Interviewer: Two sequences frame this discussion. The target is an N-acetyltransferase family protein from Vibrio, possibly just one domain of it.
Target: SLFSSTTKYQLYVATENGVLLGFACSQQYRAISAFDDTVEVTVYLAQEAKGKGLGSKLYTQLFSSIRAYGVHRVLSGVALPNDASVALHKRFGFREVGVFNEYAKKHGQYISSVWLEKAFNVESAL
Starting binder, 66 residues: MKIKIDFDGRQVVELDDGTYIFEADRSFNEELLEEMIKLIEKSEADSHQDAEDIAEDIEELFEELQ

Structure prediction before any mutation:
Amino acid sequence: SLFSSTTKYQLYVATENGVLLGFACSQQYRAISAFDDTVEVTVYLAQEAKGKGLGSKLYTQLFSSIRAYGVHRVLSGVALPNDASVALHKRFGFREVGVFNEYAKKHGQYISSVWLEKAFNVESAL
Amino acid sequence: MKIKIDFDGRQVVELDDGTYIFEADRSFNEELLEEMIKLIEKSEADSHQDAEDIAEDIEELFEELQ
Repeated sequence: SLFSSTTKYQLYVATENGVLLGFACSQQYRAISAFDDTVEVTVYLAQEAKGKGLGSKLYTQLFSSIRAYGVHRVLSGVALPNDASVALHKRFGFREVGVFNEYAKKHGQYISSVWLEKAFNVESAL
Repeated sequence: MKIKIDFDGRQVVELDDGTYIFEADRSFNEELLEEMIKLIEKSEADSHQDAEDIAEDIEELFEELQ
């Protein structure tokens, strides 16, 4: 997936004095046309940027921008433990779907993730 | 607190604490790319494939902006 301001796949970056504080992006969930209206989102924050509401500000920009591109569902997988990220996602209307136990391995350790889902554009007026 | 600064006709949001938020297809350089890759590698992402896909897309964007 290639990031572009004219698609549902976008990348928002936060910096201070040219130094990276974090970023958020939307990516293709799967390269199969049945999933074209579903995006996966991720947010990464530098350690010194955590606890300042920056993830919320990044998601605010990202979701506002991709709303015009036919996004129906948004998915996010959060490596556990990460109560802050789970809380952030719930604040943006995500709901927990389930946990995959030890399904990834990073730096020699198995990682569990909770997966969350957001229904996009659900509040259409009658 | 919200200021649009635009040399190329694109939106930049400035926060009260001096943080800038922008879409990467506009203001991107090699040092920022390297920092993003390092952050991905240090994160506890939920799968290796997702982190790898993100890193590849970011590198590709950087090359296209050159």
Where does the binder sit?

Designer: Its third strand, residues 19 to 23, lies along the target strand running from Leu11 to Thr15. Its two helices cover a greasy patch around the target's Leu20, Phe23 and Tyr44, and the loop between them passes the target's Lys106. Structures and binding effects alike are computed, not measured, and could be wrong.

Interviewer: The first mutant carries E23D and E44Y. What do those residues do in the parent sequence?

Designer: Glu23, on strand 3, uses its side chain to hydrogen-bond the target's Ser5 backbone and also lies against the target's Tyr12. Glu44, in the loop, makes only slight contact with the target's Ala79 and Lys106. The pair brings a predicted loss, so the parent sequence stays. The model gives no dependable pose, but the shorter Asp23 may not reach as far as glutamate.

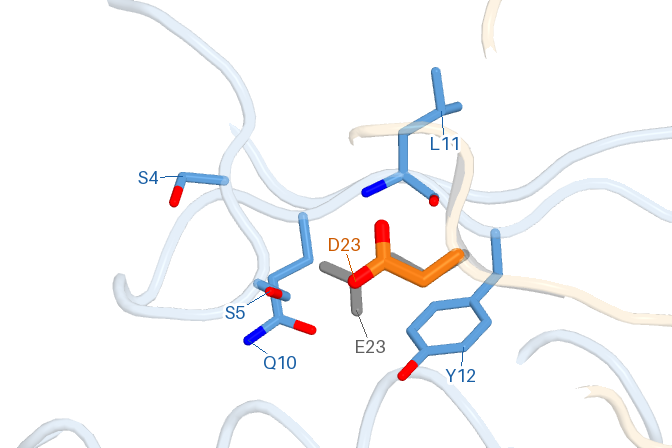
Close-up of E23D beside the target's Ser4, Ser5, Gln10, Leu11 and Tyr12, with the old side chain gray, the new one orange and the target blue. Here and below, any dashes link polar atoms that lie close in one sampled model; the text counts only contacts that most of the models share.

Interviewer: Next, L32I with E35F, both on helix 1?

Designer: Leu32 packs against the target's Val13 and Leu20, and Glu35 also rests on Leu20. The mutant is expected to be a weaker binder, and the parent sequence is kept. No trustworthy pose shows why, and the two mutations can't be separated.

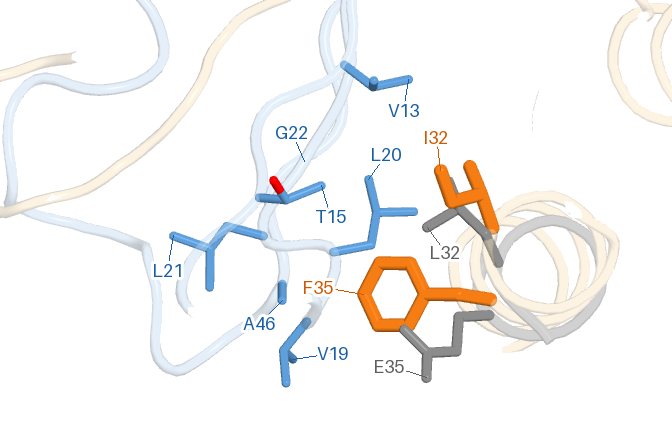
Close-up of L32I and E35F near the target's Val13, Thr15, Val19, Leu20, Leu21, Gly22 and Ala46.

Interviewer: What about D46W and H48E, at the loop and the start of helix 2?

Designer: Asp46 hydrogen-bonds the target's Tyr103 through its backbone, while His48 only grazes the target's Lys106. Predicted binding is about level, so neither mutation is carried forward. Trp46 gains broad contact, including the target's Ala79, Tyr103 and Ile111. Glu48 pairs with the target's Arg30 but sits near the target's Glu40, a like charge that may offset some of the gain.

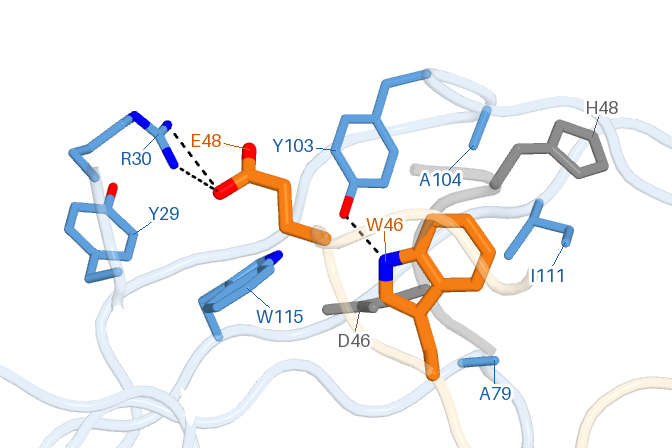
Close-up of D46W and H48E with the target's Tyr29, Arg30, Ala79, Tyr103, Ala104, Ile111 and Trp115.

Interviewer: And the triple mutant L32F, E35A, D50N?

Designer: Leu32 and Glu35 make the helix 1 contacts already described; Asp50, on helix 2, has no steady partner. There is no clear predicted change, and the parent sequence stands. Phe32 now touches the target's Thr15 instead of Val13 and Leu20, Ala35 keeps Leu20, and Asn50 hydrogen-bonds the target's Gln27, Glu40 and Thr42. Contacts lost elsewhere, such as Ile54 on the target's Tyr44, may balance those gains.

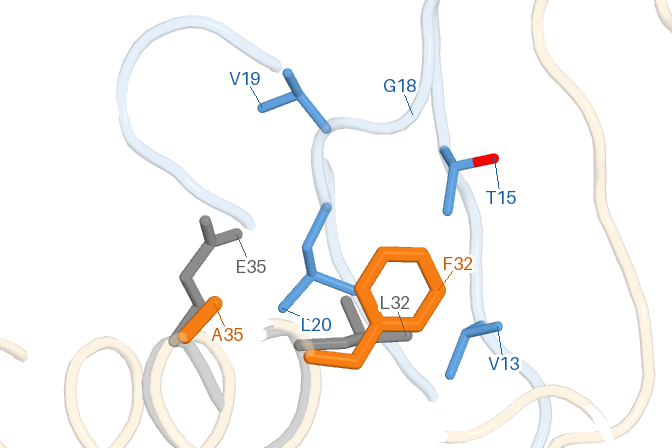
Close-up of L32F and E35A with the target's Val13, Thr15, Gly18, Val19 and Leu20.

Interviewer: Then F22V on strand 3, with E41D on helix 1?

Designer: Phe22 pairs backbone to backbone with the target's Val13, and its ring covers Val13 and Thr15. Glu41 hydrogen-bonds the target's Lys106 through its backbone. This mutant is predicted to impair binding and is set aside. The pose is too uncertain to read, though valine offers less surface than phenylalanine.

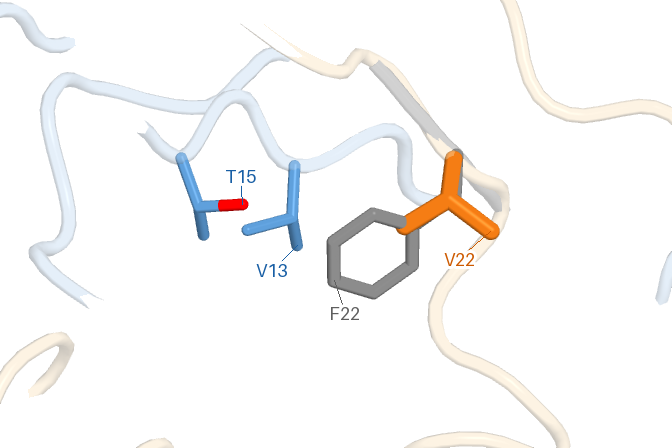
Close-up of F22V against the target's Val13 and Thr15.

Interviewer: How does Y20F, E23M, L32K compare?

Designer: Tyr20 pairs with the target's Thr15 through its backbone. Glu23 holds the target's Ser5 and Tyr12, and Leu32 sits on Val13 and Leu20. Together the mutations give a predicted loss, leaving the parent sequence in place. Without a reliable pose the cause stays open; one candidate is the charge Lys32 brings to a greasy contact.

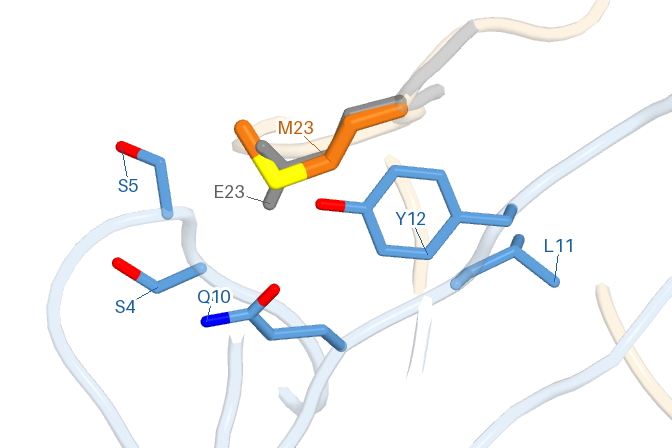
Close-up of E23M with the target's Ser4, Ser5, Gln10, Leu11 and Tyr12.

Interviewer: Now A24W, M36K and E41Q?

Designer: Ala24 pairs with the target's Leu11 through its backbone. Met36, on helix 1, reaches four target residues: Leu11, Val13, Leu20 and Phe23. Glu41 has its backbone bond to Lys106. The predicted loss is large, and the parent sequence remains. No single mutation can be blamed, but a charged lysine is a poor match for the nonpolar surroundings of Met36.

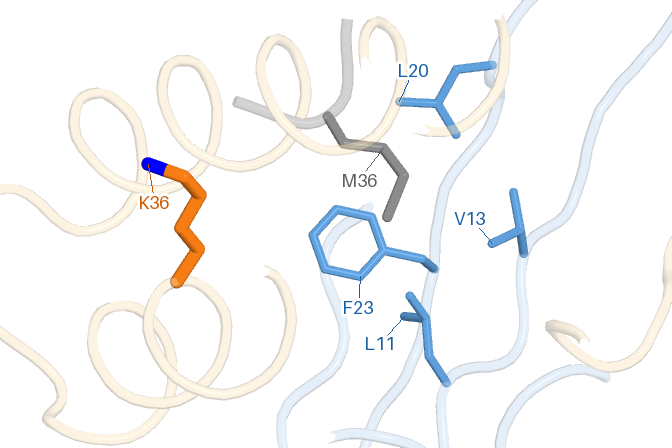
Close-up of M36K, laid onto the earlier design's pose, with the target's Leu11, Val13, Leu20 and Phe23.

Interviewer: The next mutant has E35N and L39G, again on helix 1.

Designer: Glu35 lies on the target's Leu20. Leu39 is more deeply engaged, touching Leu20, Phe23, Tyr44 and Leu45. This is expected to be a much weaker binder, so nothing carries over. The contacts can't be modelled with confidence, but glycine has no side chain to fill the space leucine leaves.

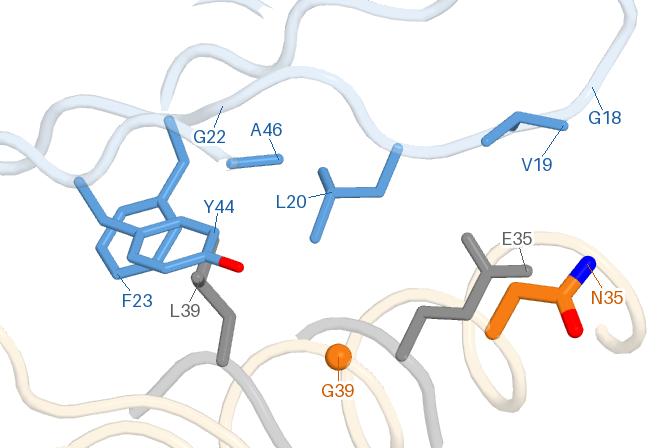
Close-up of L39G and E35N with the target's Gly18, Val19, Leu20, Gly22, Phe23, Tyr44 and Ala46.

Interviewer: And on helix 2, A51L with D57E?

Designer: Ala51 has no lasting contact. Asp57 packs against the target's Phe3 and hydrogen-bonds its Gln27. The mutant is predicted to bind less well than the parent sequence, which stays. The predicted structure is too unsure to say which mutation matters.

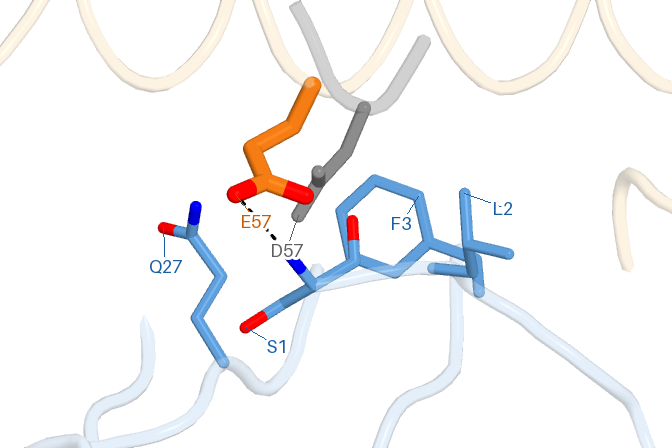
Close-up of D57E with the target's Ser1, Leu2, Phe3 and Gln27.

Interviewer: F22V returns, this time with E60D?

Designer: Phe22 has the same role over the target's Val13 and Thr15, and Glu60, on helix 2, makes no steady contact. Again there is a predicted loss, and the parent sequence holds. The pose is unclear, but F22V now accompanies a loss with two different partners, which fits a need for the larger aromatic ring.

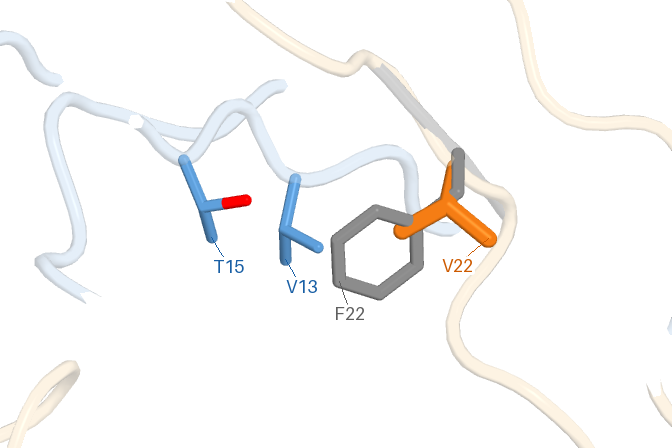
Close-up of F22V, here paired with E60D, against the target's Val13 and Thr15.

Interviewer: E35D with E60N?

Designer: Glu35 touches the target's Leu20; Glu60 touches nothing steadily. Predicted binding barely moves, and the parent sequence is retained. Asp35 still rests on Leu20 and Asn60 still lacks a partner, so the interface hardly differs.

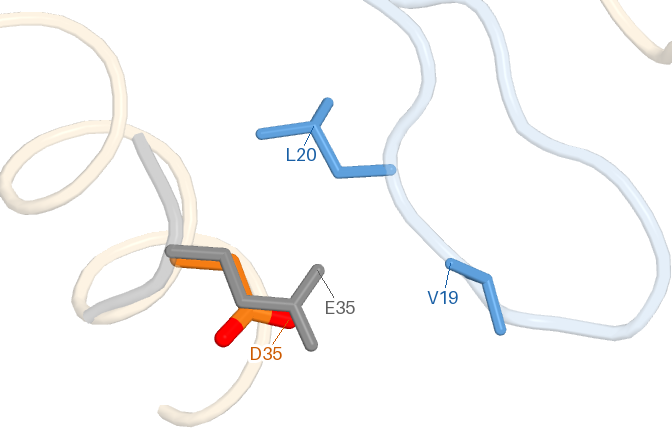
Close-up of E35D with the target's Val19 and Leu20.

Interviewer: Q11A and L39T?

Designer: Gln11, on strand 2, has no steady contact, whereas Leu39 fills the patch of Leu20, Phe23, Tyr44 and Leu45 on the target. The pair is predicted to impair binding, so it is dropped. No firm pose emerges, but threonine is smaller and more polar than leucine, a likely handicap there.

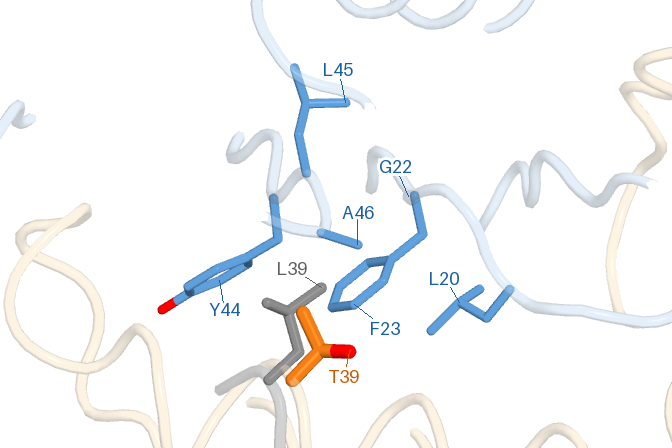
Close-up of L39T with the target's Leu20, Gly22, Phe23, Tyr44, Leu45 and Ala46.

Interviewer: Next, D17A, E23T and I40V?

Designer: Asp17 brushes the target's Glu16. Glu23 bonds the Ser5 backbone and meets Tyr12, and Ile40, on helix 1, packs on Phe23 and Tyr44. The outcome is a predicted loss, with the parent sequence unchanged. The model can't place the contacts, though threonine lacks the charge and length of Glu23.

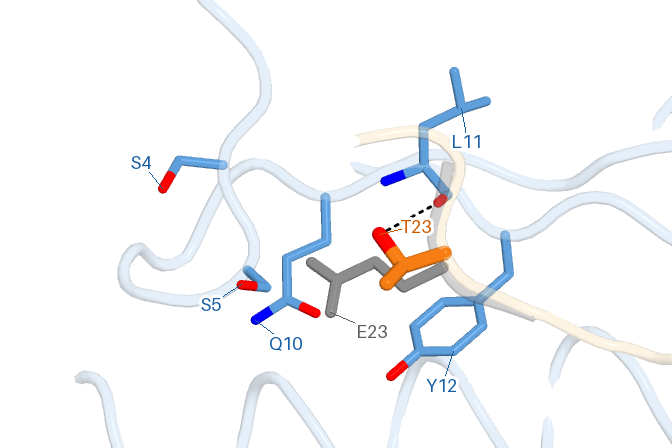
Close-up of E23T with the target's Ser4, Ser5, Gln10, Leu11 and Tyr12.

Interviewer: A45L, in the loop, with D50T?

Designer: Ala45 has light contact with the target's Tyr44, Ala79 and Lys106, and Asp50 has none that lasts. The mutant is expected to bind about as well as the parent sequence, which stays. Residue 45 now pairs with the target's Ala79 backbone to backbone, but Leu45's side chain adds no steady packing.

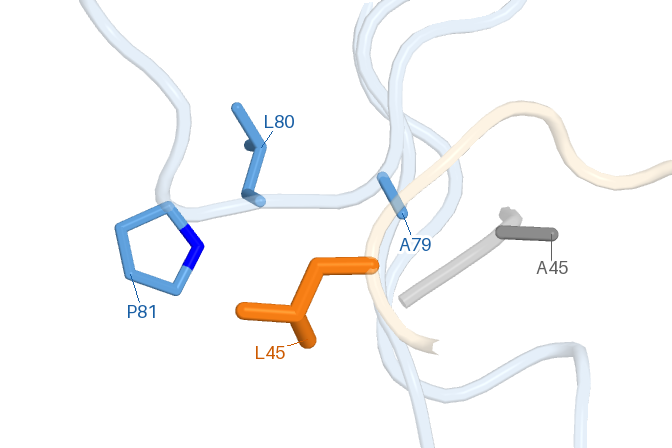
Close-up of A45L, the old binder laid onto the new pose, with the target's Ala79, Leu80 and Pro81.

Interviewer: What of D25K, D53K and D57F?

Designer: Asp25 hydrogen-bonds the target's Ser5, Asp53 grazes Gln27, and Asp57 contacts Phe3 and Gln27. This mutant is predicted to improve binding, and all three mutations enter the parent sequence. Phe57 packs on the target's Tyr9, Cys25 and Gln27, while both lysines touch little. Glu23 loses its Ser5 contact. The aromatic surface at 57 is a plausible source of the gain, though the three are not tested apart.

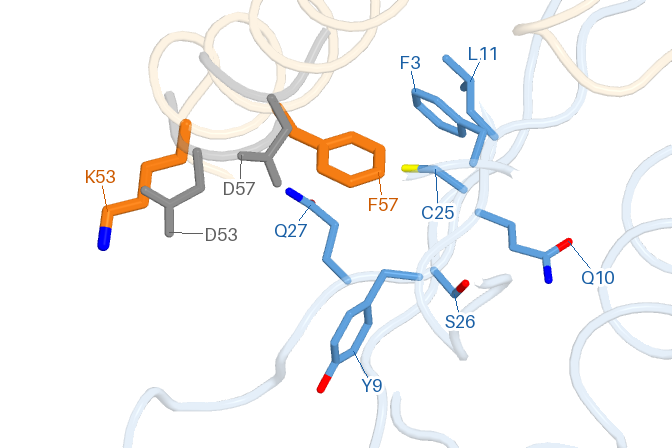
Close-up of D57F and D53K with the target's Phe3, Tyr9, Gln10, Leu11, Cys25, Ser26 and Gln27.

Interviewer: On that new parent sequence, A45D and H48E?

Designer: Ala45 barely meets the target's Ala79, and His48 now packs on Gly77 and Trp115. There is a predicted gain, and both mutations are kept. Oddly, neither new acid has a steady contact. Ala24 gains Val13 while Ile58 loses Phe23, so the contacts don't explain the result.

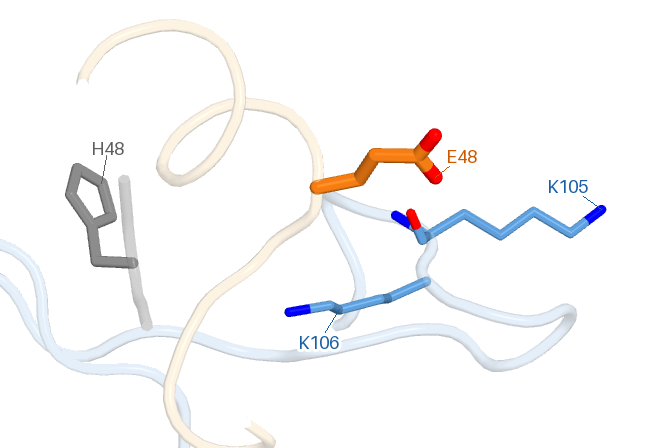
Close-up of H48E, the old binder laid onto the new pose, with the target's Lys105 and Lys106.

Interviewer: F22Y with A51D?

Designer: Phe22 still covers the target's Val13 and Thr15, and Ala51 remains without a partner. No real change is predicted, so the parent sequence is left alone. Tyr22 keeps the ring's contacts and the backbone pairing. Asp51 gains a hydrogen bond to Tyr44 and a salt bridge to Lys106, yet these bring no clear predicted benefit.

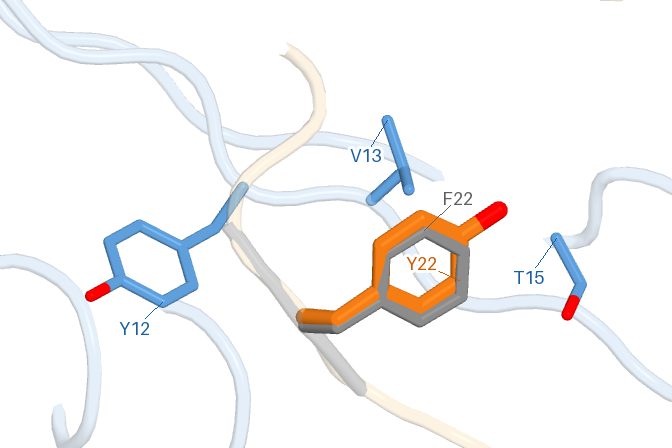
Close-up of F22Y with the target's Tyr12, Val13 and Thr15.

Interviewer: And E35A with S47T?

Designer: Glu35 packs on the target's Leu20 and hydrogen-bonds its backbone. Ser47, in the loop, lightly touches Ala104, Lys106 and Ile111's neighborhood near Ala79. The mutant is expected to be a much stronger binder, and both mutations are adopted. Ala35 keeps Leu20, and Thr47 packs on Ala104 and Ile111, perhaps helped by its extra methyl group. Nearby, Asp46 forms a salt bridge with Lys106, and Glu48 pairs with Lys105 through its backbone. The credit can't be divided.

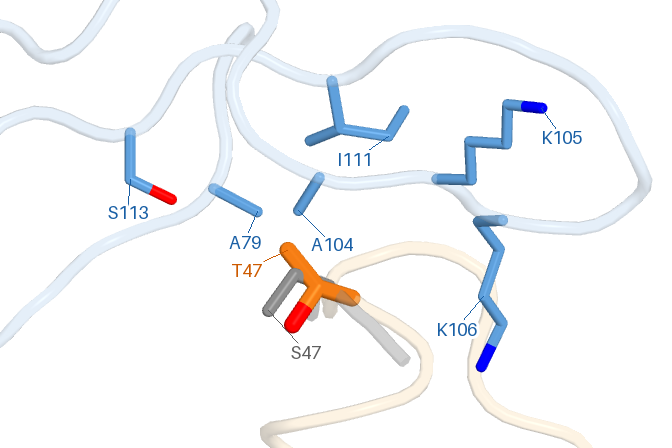
Close-up of S47T with the target's Ala79, Ala104, Lys105, Lys106, Ile111 and Ser113.

Interviewer: So which design comes out on top?

Designer: That last mutant, with a large predicted gain over the start. It combines D25K, E35A, A45D, S47T, H48E, D53K and D57F.
Final binder: MKIKIDFDGRQVVELDDGTYIFEAKRSFNEELLEAMIKLIEKSEDDTEQDAEKIAEFIEELFEELQ

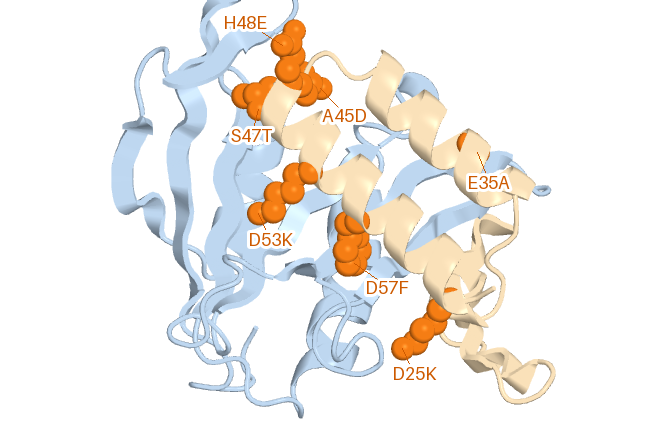
The whole final complex, with the target pale blue, the binder pale orange and the side chains that differ from the start shown as orange spheres.

Interviewer: What does this target want from a binder?

Designer: The predictions favor an edge strand paired with the target's Leu11 to Thr15, with an aromatic residue at 22: tyrosine holds level, while valine accompanies two losses. On helix 1, they favor nonpolar side chains at 32, 36, 39 and 40 over the target's Val13, Leu20, Phe23 and Tyr44. Leu39 looks especially worth keeping, since glycine and threonine both come with losses, and lysine is best avoided at 32 and 36. Position 35 accepts alanine or aspartate.

On helix 2, Ile54 and Phe57 suit the greasy ground around Cys25, and Lys53 ends up in a salt bridge with Glu40. In the loop, Thr47 fits beside Ala104 and Ile111, while acids at 45 and 46 pair with Lys50 and Lys106. Glu23 is best left alone, because aspartate, methionine and threonine all appear in weaker mutants. Most mutations come in groups, so these are leanings, not proven rules.